Mutating a minibinder against a Myb/SANT-like protein

The starting design is a helical minibinder of 93 residues, modelled against a Myb/SANT-like domain-containing protein from Kingdonia uniflora.

Target sequence: MLYIYFVLCKRELDTSKDAGSGLSKASWAKIREEYNAKFNLTREPKYFSNVWFYQKAKCNAWTWLLRRTGNDFNAETRTFHLPPEEWDALIKINENVSTFRKCGLLHEDLMEAIFASRVATEDV

Starting design: SLAAFRAKKIKLYHEVTNKLFTDDPSDTARNIAEYAIATGSPLADKISAKADEHLALAASGEPGSEEKAQAALIQLWFLLEPVINDKVEEILQ

Folding the sequences together gives this model.
């Protein structure tokens, strides 16, 4: 379910040259229609906006973590294996990174493409 | 295999969140708190306090309270993840 949500969001961002802070009302209507049809659901627009804001916050927390932990990435868990005291210190500063203690960001490449790449420096 | 184990965890995680998350944010906040209590999570008190914060903000009517209520719901989601993951790992043992 979450993978398809991201695929639909990425498609709409790629076809919309106007990739500011979010997706258009028309794009959300297409995402909702296709998502609900694929999973035989009746999710309302508030569901999709709540998932967007949560996953954006999660991606931002992951990006914050990447900048502070260096190269101790574990490929098996897809997160950083830090001593407990280092995790406790990071979590005290940014509680949102606690979600990554045991497992990294799901669909990392796709989420980064949706949320992080929108702050691109392409015109520079 | 590790890949098969991860697929089962993701599936169970989505089954739980599909039950807890409704189209009413207040129901969602209550469902999350009830789940944390029912599973005996060490985070149950923190989750219950954040759920009460969300409900108070949602009912407030003060300027900016709706944005704060959404932020509280997002924090509830962050707190819920380890609760679900711990329960799912217990199931898959």

All structures and binding effects here are computed, and only experiments could confirm them.

The binder's fourth helix lays Q70, I74, W77, F78 and E81 along the target helix bearing F53, Y54 and K58. Its first helix reaches target L2, E76 and L106, and the loop that follows meets target R43 and E44. Each design below mutates the template, meaning the best binder so far, and is compared with it.

1. Problem: What does W77I do in the fourth helix? Solution: It is predicted to impair binding severely. The tryptophan rests against target V51 and Y54, whereas the mutant cannot be placed reliably. A short, branched isoleucine may lack the reach to cover this surface.

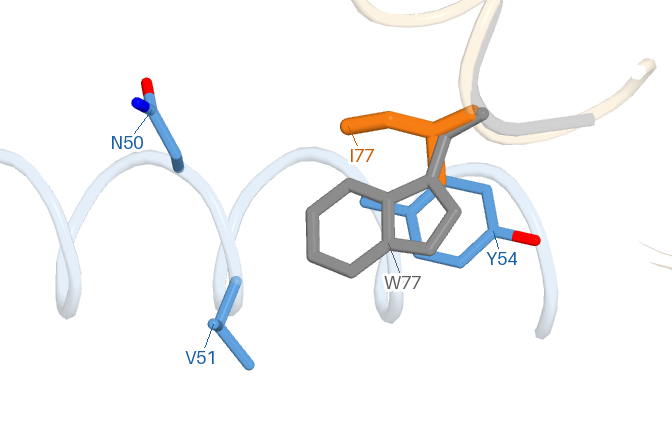
W77I overlaid on the template's pose, with the old side chain gray, the new one orange and target N50, V51 and Y54 blue. These views use one predicted model apiece and draw its polar contacts as dashes; a bond that most other predictions lack is treated as absent in the text.

2. Problem: How does the neighbouring mutation F78S fare? Solution: It comes out behind in the prediction. The phenylalanine spans two target helices, touching Y54, A57 and K58 on one and N96 and T99 on the other. The mutant's position is uncertain, but serine is probably too small to fill that space.

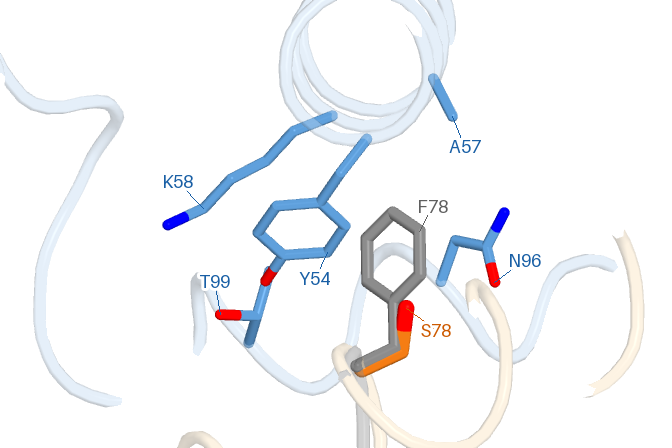
F78S overlaid on the template's pose, with target Y54, A57, K58, N96 and T99.

3. Problem: What about a long side chain there, F78R? Solution: This design is expected to be a much weaker binder. No dependable pose emerges. Arginine would replace a nonpolar ring with a positive charge near target K58, a plausible cause.

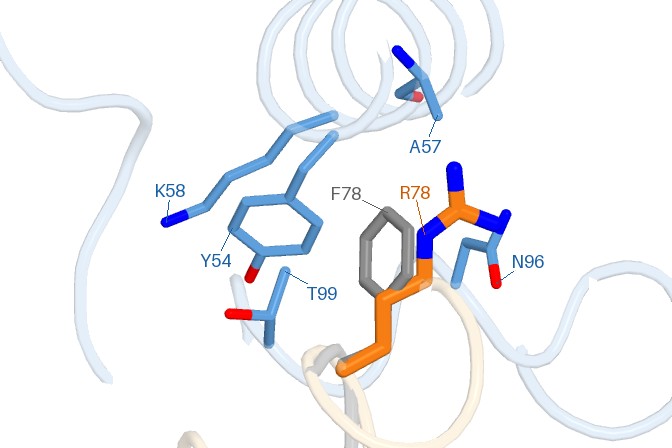
F78R overlaid on the template's pose, near target Y54, K58 and N96.

4. Problem: Does I74L, a turn earlier in the helix, matter? Solution: Predicted binding is about the same, and the template stays. Leucine keeps the packing against target F53 and Y54 and adds A57. The binder shifts, bringing its F5 onto target K102 and C103 but breaking the salt bridge from its K46 to target E95, so gains and losses may cancel.

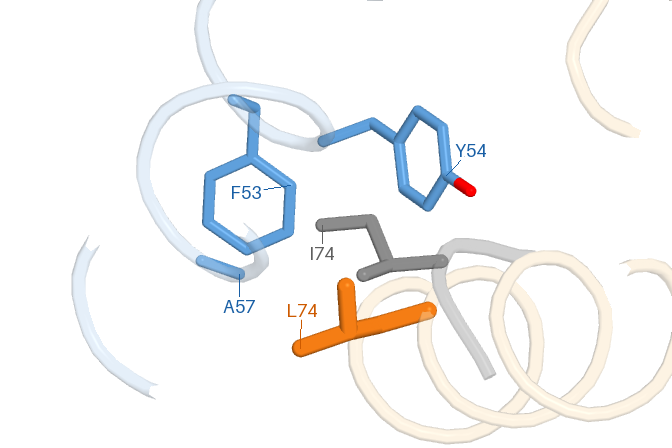
I74L beside target F53, Y54 and A57.

5. Problem: What follows from pairing W77Q with P82N in the fourth helix? Solution: The pair is predicted to improve binding greatly, and both enter the template. Q77 gives up target V51 but stays against Y54, adding a backbone hydrogen bond to it. Where proline had no lasting contact, N82 hydrogen-bonds to target S98 and touches T99. Removing proline may also steady the helix, though neither mutation can be credited alone.

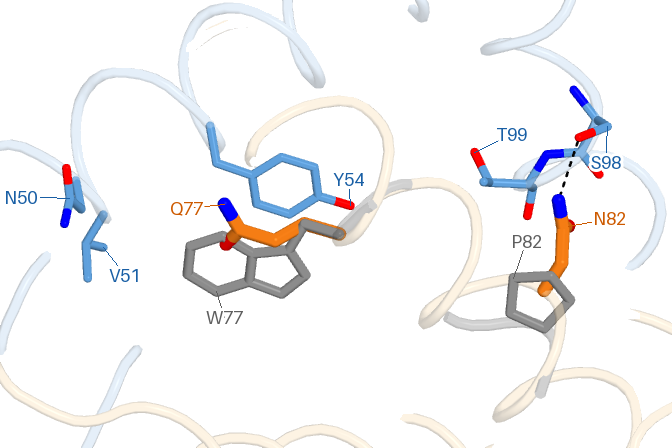
W77Q and P82N with target V51, Y54, S98 and T99.

6. Problem: How do N18F, in the first helix, and N82D fare together? Solution: They come out far behind in the prediction. In the template, N18 touches target M1 and N82 hydrogen-bonds to target S98. The mutant has no trustworthy pose, so contacts cannot show whether the ring, the charge or their combination is responsible.

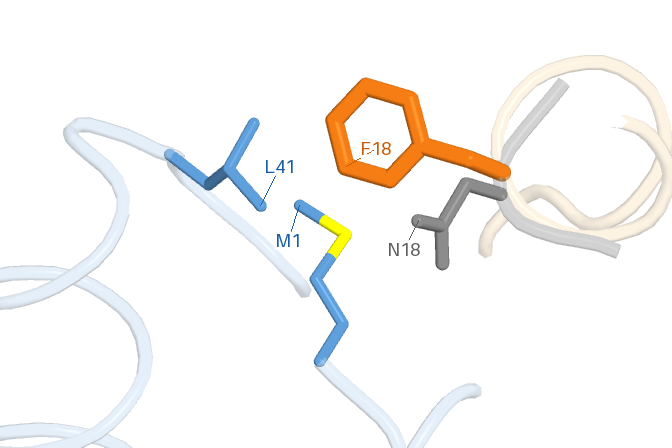
N18F overlaid on the template's pose, near target M1 and L41.

7. Problem: What does L2Q do at the start of the binder's first helix? Solution: The design is expected to be a stronger binder and becomes the template. Leucine lay against target T77 and H81. Glutamine keeps the T77 contact and hydrogen-bonds to the backbone of target K102, which a leucine side chain cannot do and which may explain the gain.

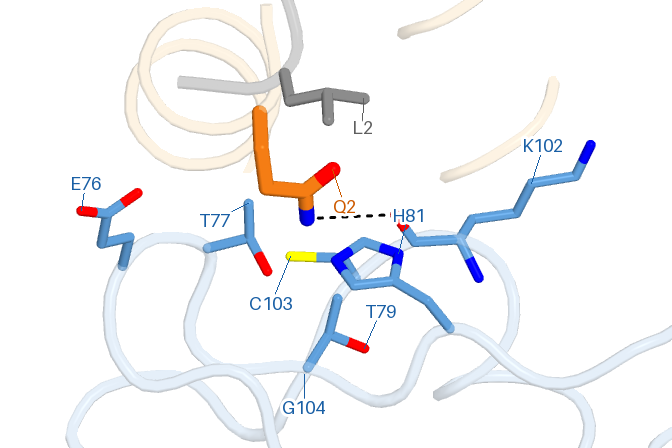
Binder L2Q among target T77, H81 and K102.

8. Problem: What happens when Q77Y accompanies N82D? Solution: The prediction is essentially level, and neither is kept. Y77 lies against target N50 and Y54, while D82 hydrogen-bonds to target S98 and the T99 backbone. Aspartate thus seems acceptable here, although the two mutations could be offsetting each other.

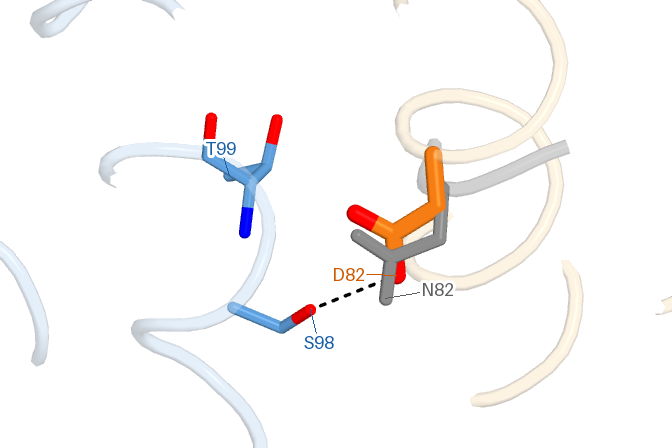
N82D beside target S98 and T99.

9. Problem: How does the first helix take K9I? Solution: The mutation is predicted to impair binding. Lysine lies along target C103 and L106, while isoleucine only grazes L106, and binder R6 loses its salt bridge to target E108. A wholly nonpolar side chain may suit this position poorly.

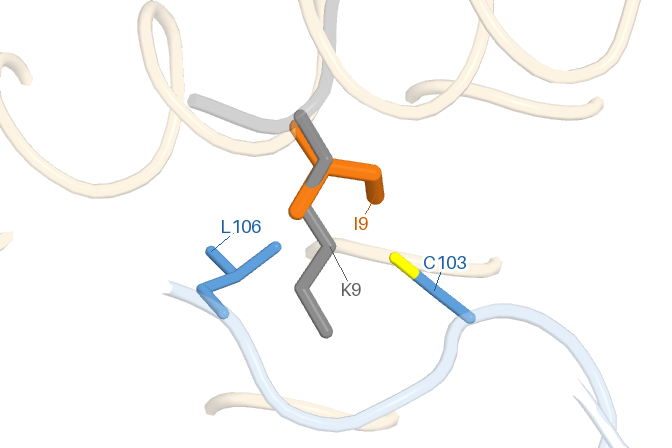
K9I beside target C103 and L106.

10. Problem: What does a larger residue do in I74W? Solution: A much weaker binder is expected. Tryptophan touches target F53 and A57 but loses Y54, which both isoleucine and leucine reach. Its bulky ring probably fits less well against the two aromatics.

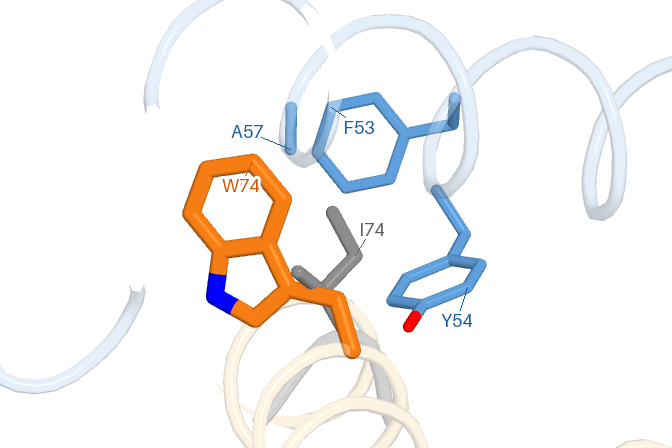
I74W with target F53, Y54 and A57.

11. Problem: What is the effect of E81S in the fourth helix? Solution: It falls far behind in the prediction. Glutamate hydrogen-bonds to target Y54, forms a salt bridge with K58 and touches T99. The mutant cannot be positioned with confidence, and serine presumably lacks the length and charge for those roles.

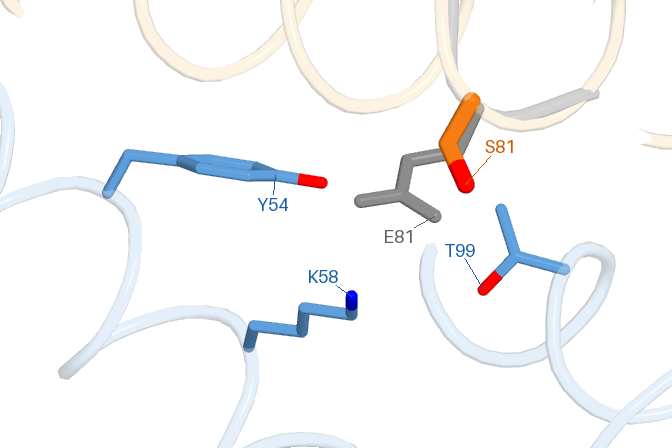
E81S overlaid on the template's pose, with target Y54, K58 and T99.

12. Problem: How does K9Y fare with the loop mutation F21V? Solution: Predicted binding hardly moves, and the template stands. Y9 keeps target C103 but not L106. F21 made a backbone hydrogen bond to target R43, whereas V21 leans on target Y47. New packing may balance lost contacts, but the separate effects are unknown.

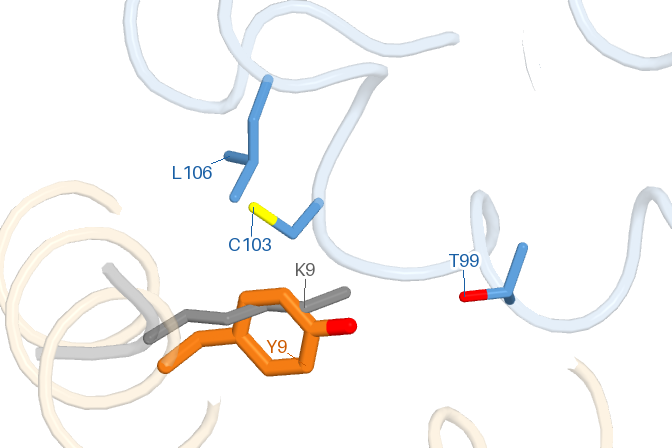
K9Y near target T99, C103 and L106.

13. Problem: What does N18F do alone? Solution: It leaves predicted binding about unchanged and is not kept. The ring retains target M1 and adds L41 without evident benefit. This suggests that N18F alone does not account for design 6, although the template has since changed.

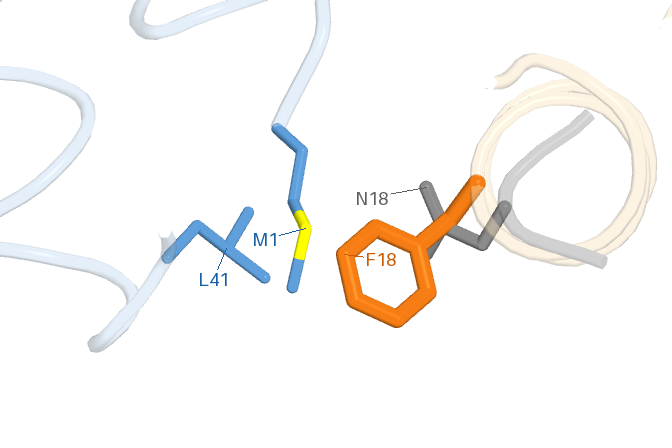
N18F beside target M1 and L41.

14. Problem: How does F78S behave in the current template? Solution: It is again expected to give a weaker binder. Phenylalanine contacts target Y54, A57, K58, A61 and N96, while serine reaches only Y54. New contacts elsewhere, such as binder L73 with target N50, apparently cannot replace the ring.

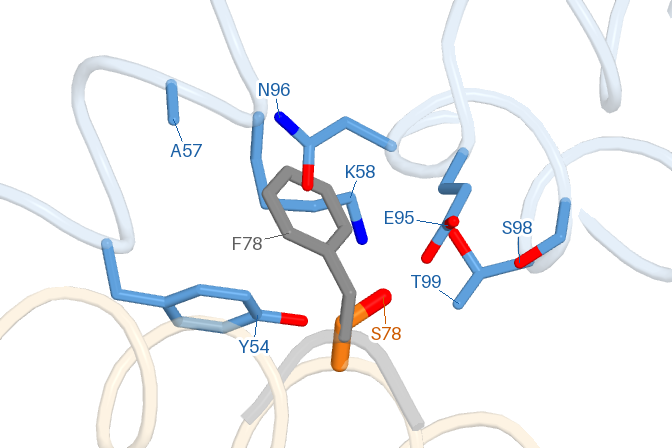
F78S with target Y54, A57, K58 and N96.

15. Problem: What does reversing a charge in the first helix, R6D, do? Solution: It is predicted to improve binding and joins the template. Arginine formed a salt bridge with target E108 and a hydrogen bond to the L105 backbone, but sat against the positive target R78. Aspartate simply touches target L106. Relief of repulsion may outweigh the lost bonds.

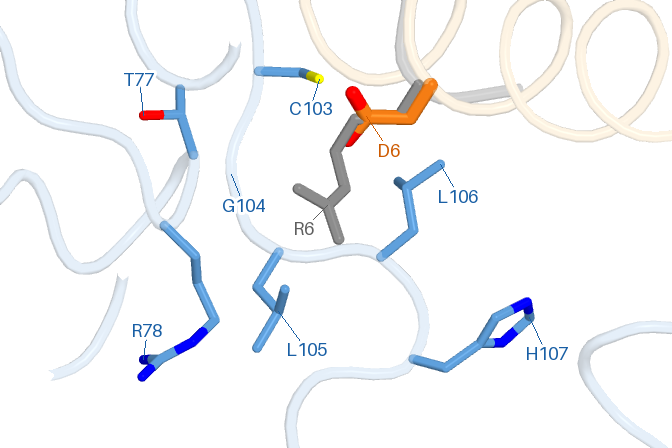
R6D among target R78, L105 and L106.

16. Problem: What comes of adding a hydroxyl with F78Y? Solution: The design comes out far behind in the prediction. Tyrosine hydrogen-bonds to the backbone of target A57 and K58 but loses A61, and binder N85 loses its hydrogen bond to target T99. Accommodating the hydroxyl probably costs more than its bonds return.

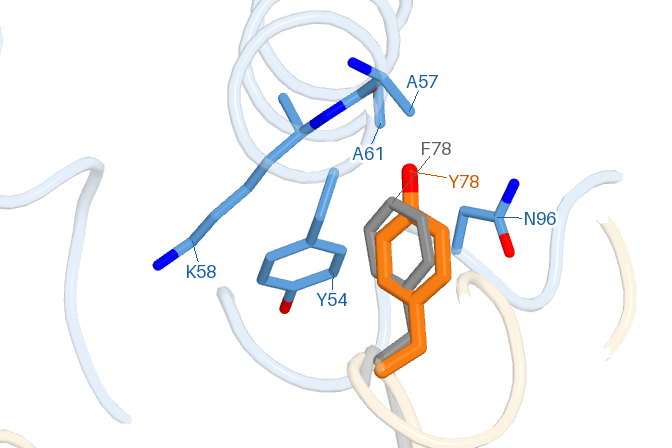
F78Y with target Y54, A57, K58 and A61.

17. Problem: How does K9M, similar in shape but uncharged, fare? Solution: It is predicted to impair binding sharply. Lysine rests on target L106, close to the like charge of target K58. Methionine removes that charge but scarcely reaches L106, and binder N82 and N85 lose hydrogen bonds to target T99. Design 12 tolerates losing the L106 contact, so that loss alone is an incomplete explanation.

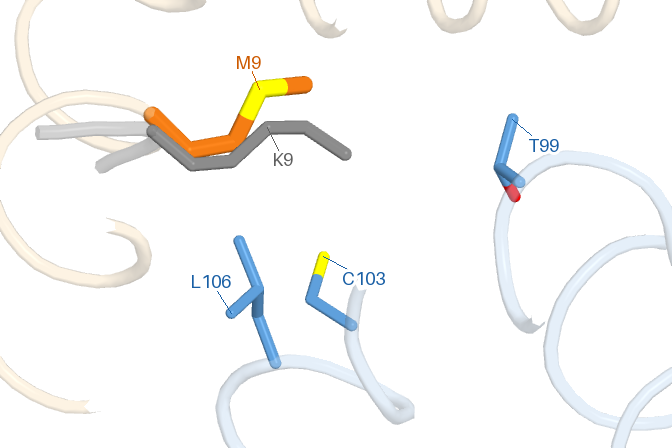
K9M near target T99, C103 and L106.

The best overall is design 15, which carries L2Q, R6D, W77Q and P82N. It has a confidently modelled interface and is expected to be a much stronger binder than the start.

Final design: SQAAFDAKKIKLYHEVTNKLFTDDPSDTARNIAEYAIATGSPLADKISAKADEHLALAASGEPGSEEKAQAALIQLQFLLENVINDKVEEILQ

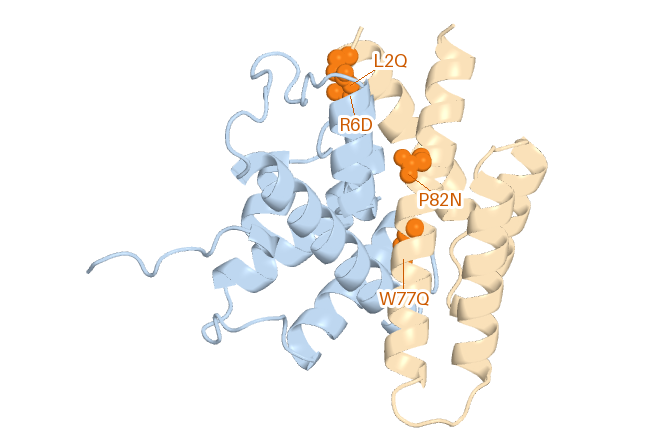
The final complex, with the target pale blue, the binder pale orange and side chains that differ from the start as orange spheres.

The predictions favor an interface centred on the binder's fourth helix. Position 78 wants phenylalanine against target Y54, A57, K58 and A61, and position 81 wants glutamate to engage target Y54 and K58. Isoleucine or leucine suits position 74. Q77 and N82 are favored as a pair, keeping contact with target Y54 while adding hydrogen bonds around target S98 and T99.

On the first helix, the predictions favor glutamine at position 2 to reach the target backbone, aspartate over arginine at 6, and lysine over isoleucine or methionine at 9. They argue against isoleucine at 77, tryptophan at 74, serine at 81, and a small, charged or hydroxyl-bearing replacement for F78.